Fitting a minibinder to a mixed apolar and charged surface

A surface that interleaves aliphatic and charged side chains poses a double problem: a binder must cover the hydrocarbon while leaving each polar group a partner or access to water. The site studied here, on a plasmid stabilization protein from Comamonadaceae, was of this kind, with leucine, valine and alanine set among glutamates, glutamines and basic residues.

Target sequence: MRKIRLTEAAQKDLERVVEFLATRSPQAAARAQLALADQLEKIKENPTIYRPVPSMPRQREAVLAFGSYGYVIRYLFDSDSDMVYVLRVWHQLEDRE

Starting 66-residue minibinder: MEEYFDPEGRVGRLPDGIEVVFLTDEIVIAYVPKDPNSPPRAVVLETDGELTAEAVEEAVRRYRAA

In silico complex, binder last:
């Protein structure tokens, strides 16, 4: 069915995010992995419902919140190949709001 | 025989104790020591949509060989 792929940059982003959370708290890392899995599946199921990037309308961003941290998954959906390409995974460095 | 791999449950363990977490059918995080005495690092692995213990084990072997 529809497939999801990671660019090399997105792979490195994801490794970095998971390792950072593991050094902070094993429980935080475990919860973040589950939240990431849920968000990636939602993108895969409905790739066109998340906000386009205004300057790059073929790219979209889905926001994932975990505790005091926000994460953004930037991806592109290629409707011709029916493929989702995860381009970046960003972590916002904010303690409390 | 060990119970070590359940792709439907998101978390599995390979026979040599490597923990794996399934993010999607295509994307797995494995916590792999580069060699037996190294601390594990998170390694992102991709498959072609069929997740098997053999596919994950092969990806781990390739990671360690590099």
């Amino acid at each position: 069915m529809r497939k999801i792929r990671l660019t090399e940059a997105a792979q490195k982003d994801l490794e970095r995010v998971v390792e950072f959370l593991a050094t902070r708290s094993p429980q935080a890392a475990a919860r973040a992995q589950l939240a990431l899995a849920d968000q990636l599946e939602k993108i895969k199921e409905n790739p066109t419902i998340y906000r386009p990037v205004p300057s790059m309308p073929r790219q979209r961003e889905a926001v994932l919140a975990f505790g005091s941290y926000g994460y953004v998954i930037r991806y592109l959906f290629d409707s011709d190949s029916d493929m989702v390409y995860v381009l970046r995974v960003w972590h916002q460095l904010e303690d409390r709001e | 025989m060990e119970e070590y791999f359940d792709p439907e449950g998101r978390v599995g363990r390979l026979p040599d104790g490597i923990e794996v977490v399934f993010l999607t059918d295509e994307i797995v995080i494995a916590y792999v020591p580069k060699d037996p005495n190294s601390p594990p690092r998170a390694v992102v692995l991709e498959t072609d949509g069929e997740l098997t213990a053999e596919a994950v084990e092969e990806a781990v072997r390739r990671y360690r060989a590099a």

All structures were predicted, and every effect on binding was judged from a model's assessment of the interface rather than measured. Each candidate carried binder substitutions made on the running best, initially the starting design.

The first candidate, F22Y/I29V/R41S, altered three strand residues that only grazed target Ala37, Val18 and Glu19, respectively. Predicted affinity fell. The replacements remained marginal, and although contacts formed elsewhere, binder Ala42 lost its backbone hydrogen bond to target Glu19, a possible cause.

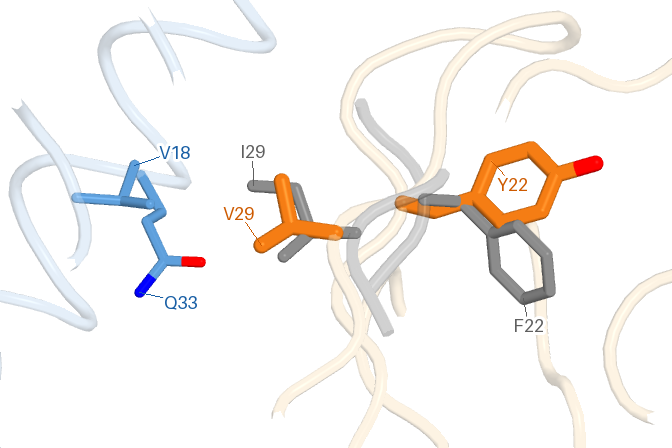
I29V and F22Y near target Val18 and Gln33, with old side chains in gray, new ones in orange and target residues in blue. In every panel, a dashed line is a polar contact in that particular model; only those that persist from model to model count as bonds in the text.

A42P replaced the alanine that made this hydrogen bond and lay against target Val18 and Glu19. The calculation favored it, and it became the running best. Proline kept both packing contacts without the bond, while binder Arg10 gained target Leu34 and binder Tyr31 left target Val18. The ring may have held the backbone in a suitable conformation.

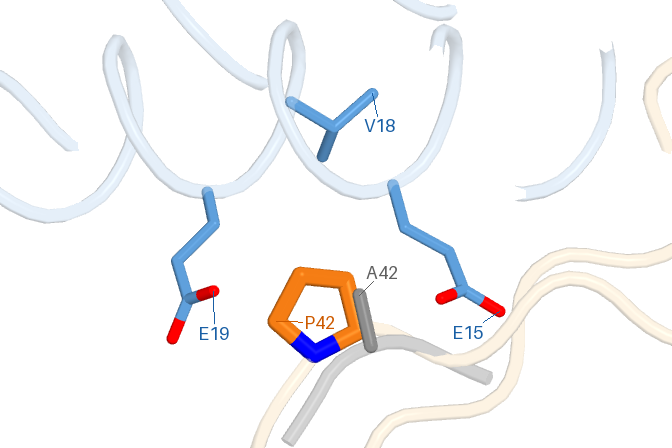
A42P beside target Glu15, Val18 and Glu19.

In F22I/R41Y/V44D, the original phenylalanine skimmed target Ala37, the arginine formed a salt bridge with target Glu19, and the valine covered target Gln11, Leu14 and Glu15, with a backbone hydrogen bond to the last. Computed binding went down. The binder adopted a different pose, with its Tyr41 on target Trp90 and its Asp44 against target Met56 and paired with Arg58. A carboxylate was probably ill suited to the valine's place between a leucine and a glutamate.

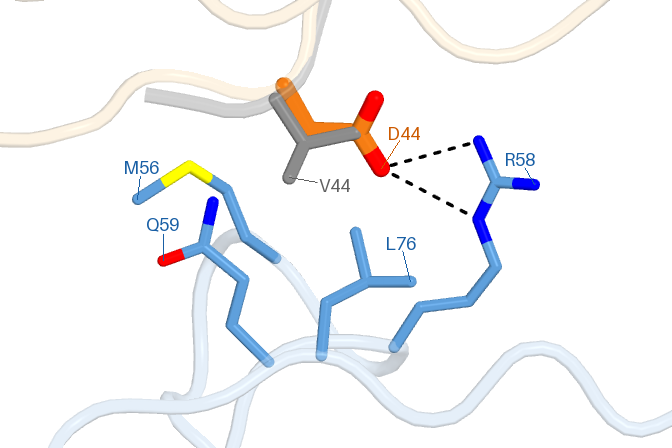
V44D with target Met56, Arg58, Gln59 and Leu76, the old binder superimposed on the new pose.

R10M/F22Y/R41Y changed the same phenylalanine and arginine together with binder Arg10, which rested on target Leu34 and Ala37. It was predicted to weaken binding greatly. No reliable binding arrangement emerged, so the removal of two positive charges near an acidic surface was only a tentative explanation.

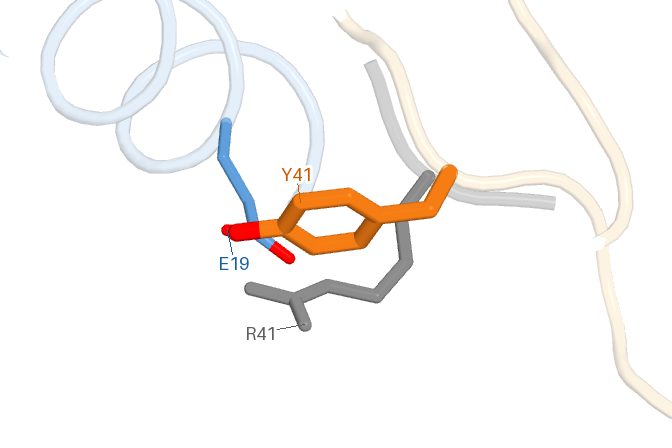
R41Y and target Glu19, the variant overlaid on the earlier design's pose.

F22A/I27A/Y31R replaced the peripheral phenylalanine, an isoleucine touching target Ile4 and Leu6, and a tyrosine hydrogen-bonded to target Gln33. The calculation strongly disfavored it. The binder could not be placed with confidence, perhaps because two alanines stripped hydrophobic bulk from its sheet.

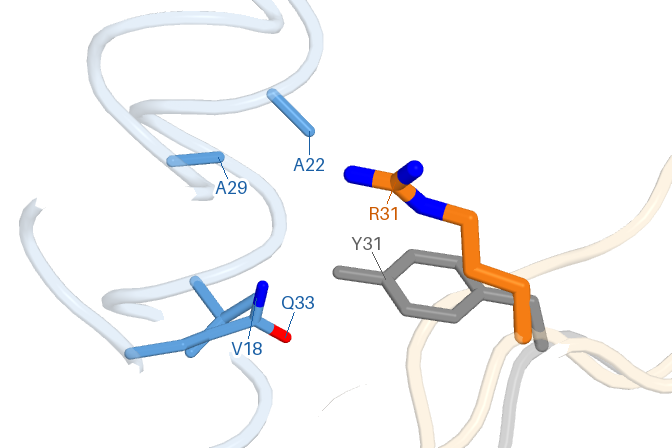
Y31R near target Val18, Ala22, Ala29 and Gln33, the variant overlaid on the earlier design's pose.

V21F enlarged a strand residue that contacted target Gln33. Predicted affinity rose, and the substitution was carried forward. The phenyl ring reached target Leu34 and Ala37 as well as Gln33, suggesting that it covered apolar helix surface beyond the reach of valine.

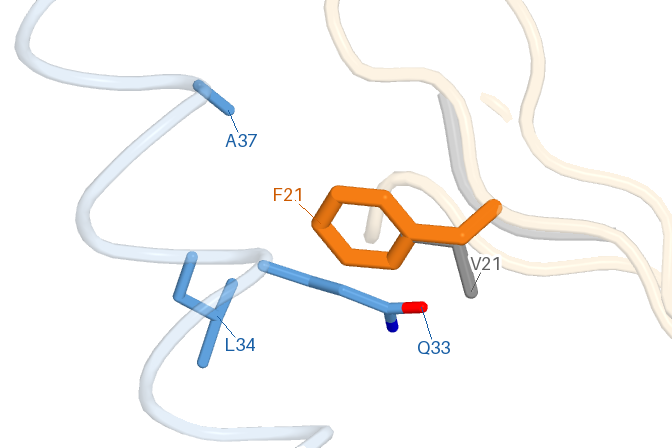
V21F with target Gln33, Leu34 and Ala37.

I27L/Y31Q/V44E/E46Y involved the isoleucine on target Leu6, the tyrosine bonded to target Gln33, the valine on target Gln11, Leu14 and Glu15, and a glutamate loosely adjoining target Arg5, Leu6 and Gln11. Computed binding went down sharply. No dependable complex was obtained. An acid at binder position 44 may again have been repelled by target Glu15, although its effect was not isolated.

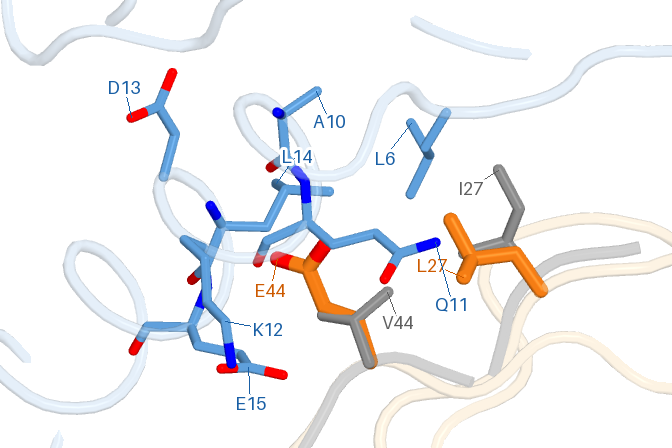
V44E and I27L near target Leu6, Gln11, Leu14 and Glu15, the variant overlaid on the earlier design's pose.

I27Y/I29M/Y31H remodelled one strand, where the first isoleucine met target Leu6 and the other two residues met target Gln33. It was predicted to strengthen binding and became the running best. Binder Tyr27 lay against target Arg5 and Leu6, hydrogen-bonding to the former and to the backbone of the latter. Binder Met29 spanned target Leu14, Val18 and Gln33, binder His31 preserved the bond to Gln33, and binder Glu46 paired with Arg5. Together these gains apparently outweighed the packing that binder Leu23 lost on target Leu36, Ala37 and Leu40.

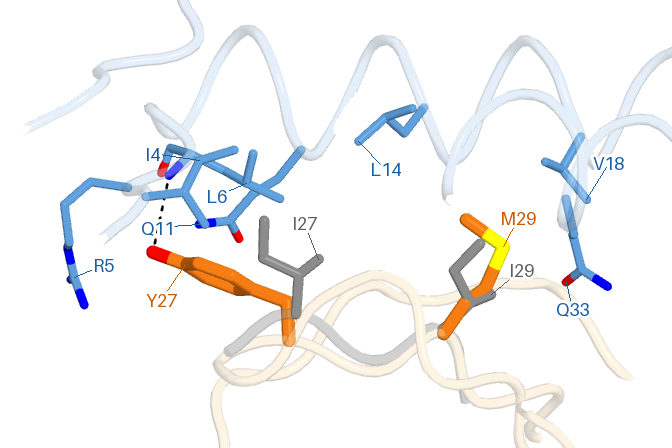
I27Y and I29M with target Arg5, Leu6, Leu14, Val18 and Gln33.

D25N/R41A/E46R exchanged residues that formed salt bridges with target Lys44, Glu19 and Arg5, respectively. Predicted affinity was essentially unchanged, and the running best stayed. All three bridges disappeared, and binder Arg46 lay against target Arg5 despite their like charge. These ion pairs may have contributed little net energy, as is common where water competes for charged groups.

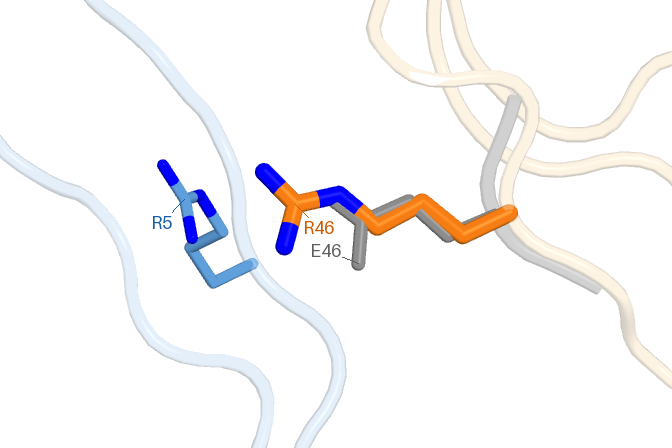
E46R beside target Arg5.

E26T/A55S changed a loop glutamate paired with target Lys44 and a helix alanine with no persistent target contact. The pair was favored by the calculation and retained. Neither new residue steadily touched the target, while binder Phe21 shifted from target Ala37 to Ala30. The contacts did not explain the gain.

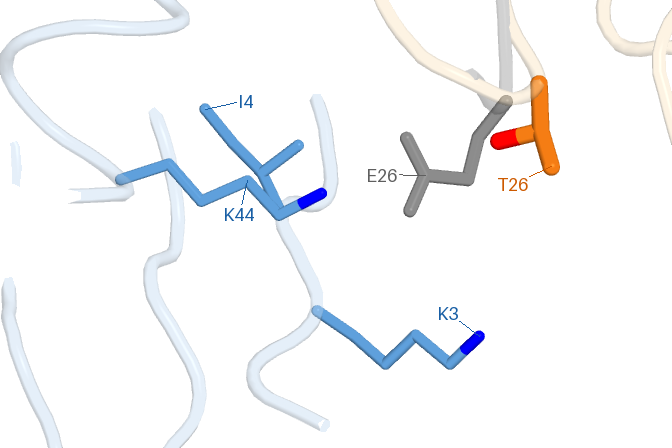
E26T near target Lys3, Ile4 and Lys44.

In H31T/R41K, the histidine had been hydrogen-bonded to target Gln33 and the arginine paired with target Glu19. The candidate was predicted to impair binding. Threonine made no lasting contact, lysine only brushed Glu19, and binder Met29 also lost Gln33. Since alanine had been tolerated at binder position 41 in another combination, the losses around Gln33 seemed the likelier cause.

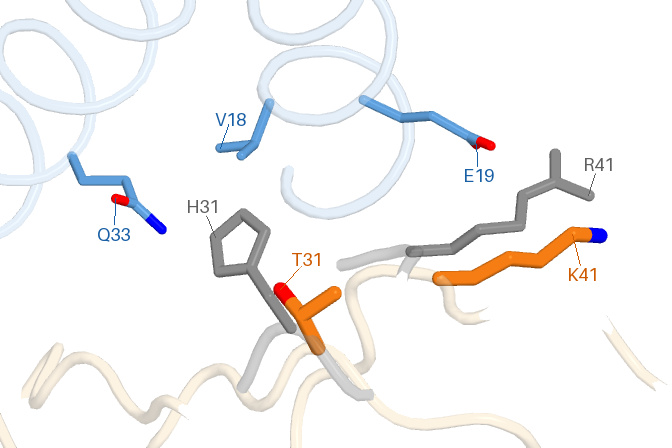
R41K and H31T with target Val18, Glu19 and Gln33.

T47V/L51M/A53L/E58A altered loop and helix residues that had no stable contact with the target. Computed binding went up, and all four substitutions were kept. The new side chains likewise stayed off the interface, so any benefit was presumably indirect, perhaps through the binder's own fold.

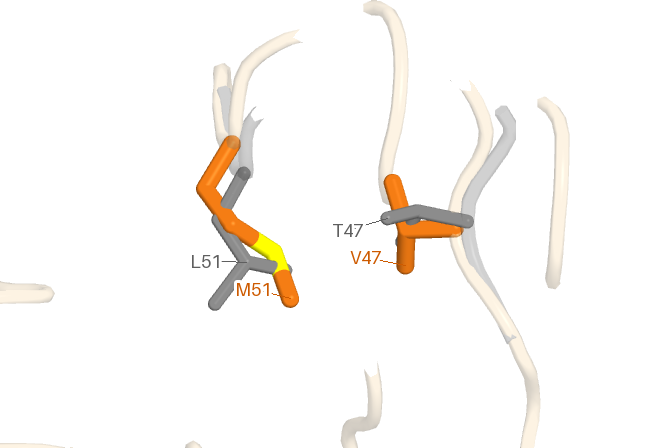
T47V and L51M, with no target residue near enough to be drawn.

F22A/Y27A/M29I/H31F replaced the phenylalanine skimming target Ala37, the tyrosine on target Arg5 and Leu6, the methionine across target Leu14, Val18 and Gln33, and the histidine bonded to Gln33. Predicted affinity fell steeply. The binder's placement became uncertain, plausibly because neither alanine nor phenylalanine could supply the side-chain hydrogen bonds of positions 27 and 31.

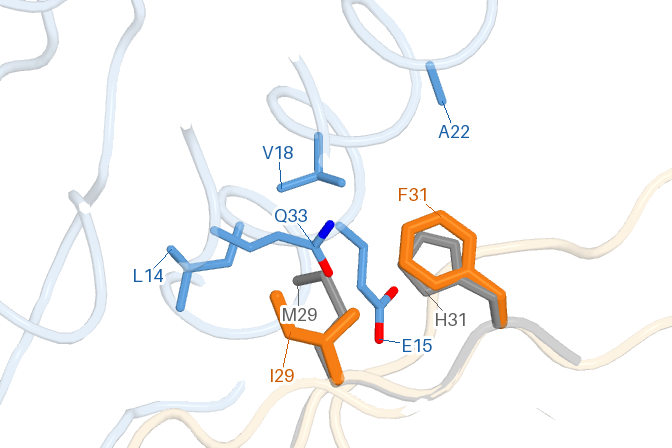
M29I and H31F near target Leu14, Val18 and Gln33, the variant overlaid on the earlier design's pose.

F22Y/L23V/P42K/V44K changed two residues in light contact around target Ala37, along with the proline and valine that between them covered target Gln11, Glu15, Val18 and Glu19. It was heavily disfavored by the calculation. No trustworthy pose was found. Although lysines complement glutamates in charge, this stretch may have required compact, apolar side chains.

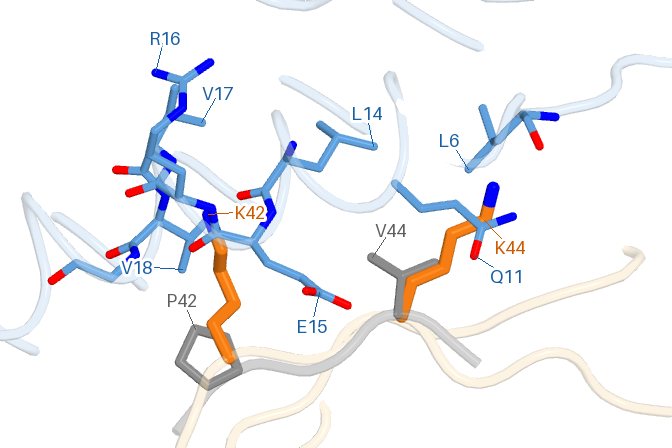
P42K and V44K near target Gln11, Leu14, Glu15, Val18 and Glu19, the variant overlaid on the earlier design's pose.

R10M/R41N/V43Y replaced arginines that contacted target Ala37 and Glu19 and a valine at the fringe of target Glu15. It was predicted to impair binding severely. Binder Met10 only grazed target Leu34 and Ala37, binder Asn41 lacked the salt bridge, and binder Tyr43 remained peripheral. R10M had now appeared in two large declines, which implicated it, although arginine 41 had also been replaced both times.

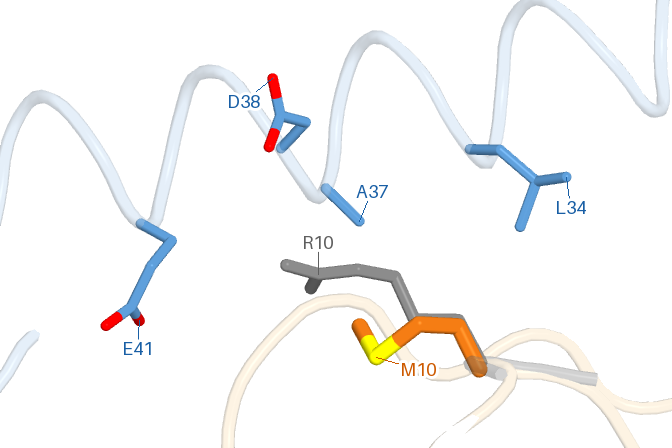
R10M with target Leu34, Ala37, Asp38 and Glu41.

V43N changed only the valine bordering target Glu15. Computed binding held about level, and the substitution was not adopted. Asparagine was equally marginal, suggesting that the interface depended little on this valine.

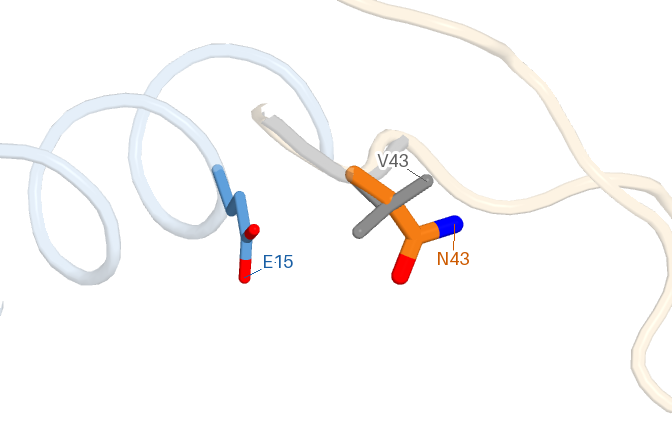
V43N beside target Glu15.

The best design overall combined A42P, V21F, I27Y/I29M/Y31H, E26T/A55S and T47V/L51M/A53L/E58A. Its interface was modelled with confidence, and its predicted binding was far better than that of the starting design.

Final sequence: MEEYFDPEGRVGRLPDGIEVFFLTDTYVMAHVPKDPNSPPRPVVLEVDGEMTLESVEAAVRRYRAA

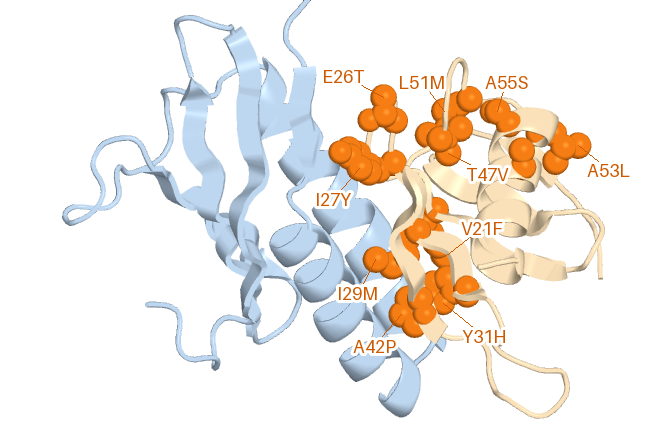
The final complex, with the target in pale blue, the binder in pale orange and side chains that differ from the start as orange spheres.

The predictions favored a binder sheet that covered the target's apolar patches and satisfied the polar groups beside them. Single substitutions supported phenylalanine at binder position 21, over target Ala30, Gln33 and Leu34, and proline at 42, against target Glu15, Val18 and Glu19. Grouped substitutions supported tyrosine at 27 for target Arg5 and Leu6, a long, flexible apolar chain at 29 for target Leu14 and Val18, a hydrogen-bonding ring at 31 for target Gln33, and valine at 44 for target Gln11 and Glu15. The salt bridges from binder positions 25, 41 and 46 appeared less important. The calculation disfavored every candidate that placed a charge at 44, cut 27 to alanine, or replaced binder Arg10 or Phe22, so these changes seemed best avoided, although none was tested alone.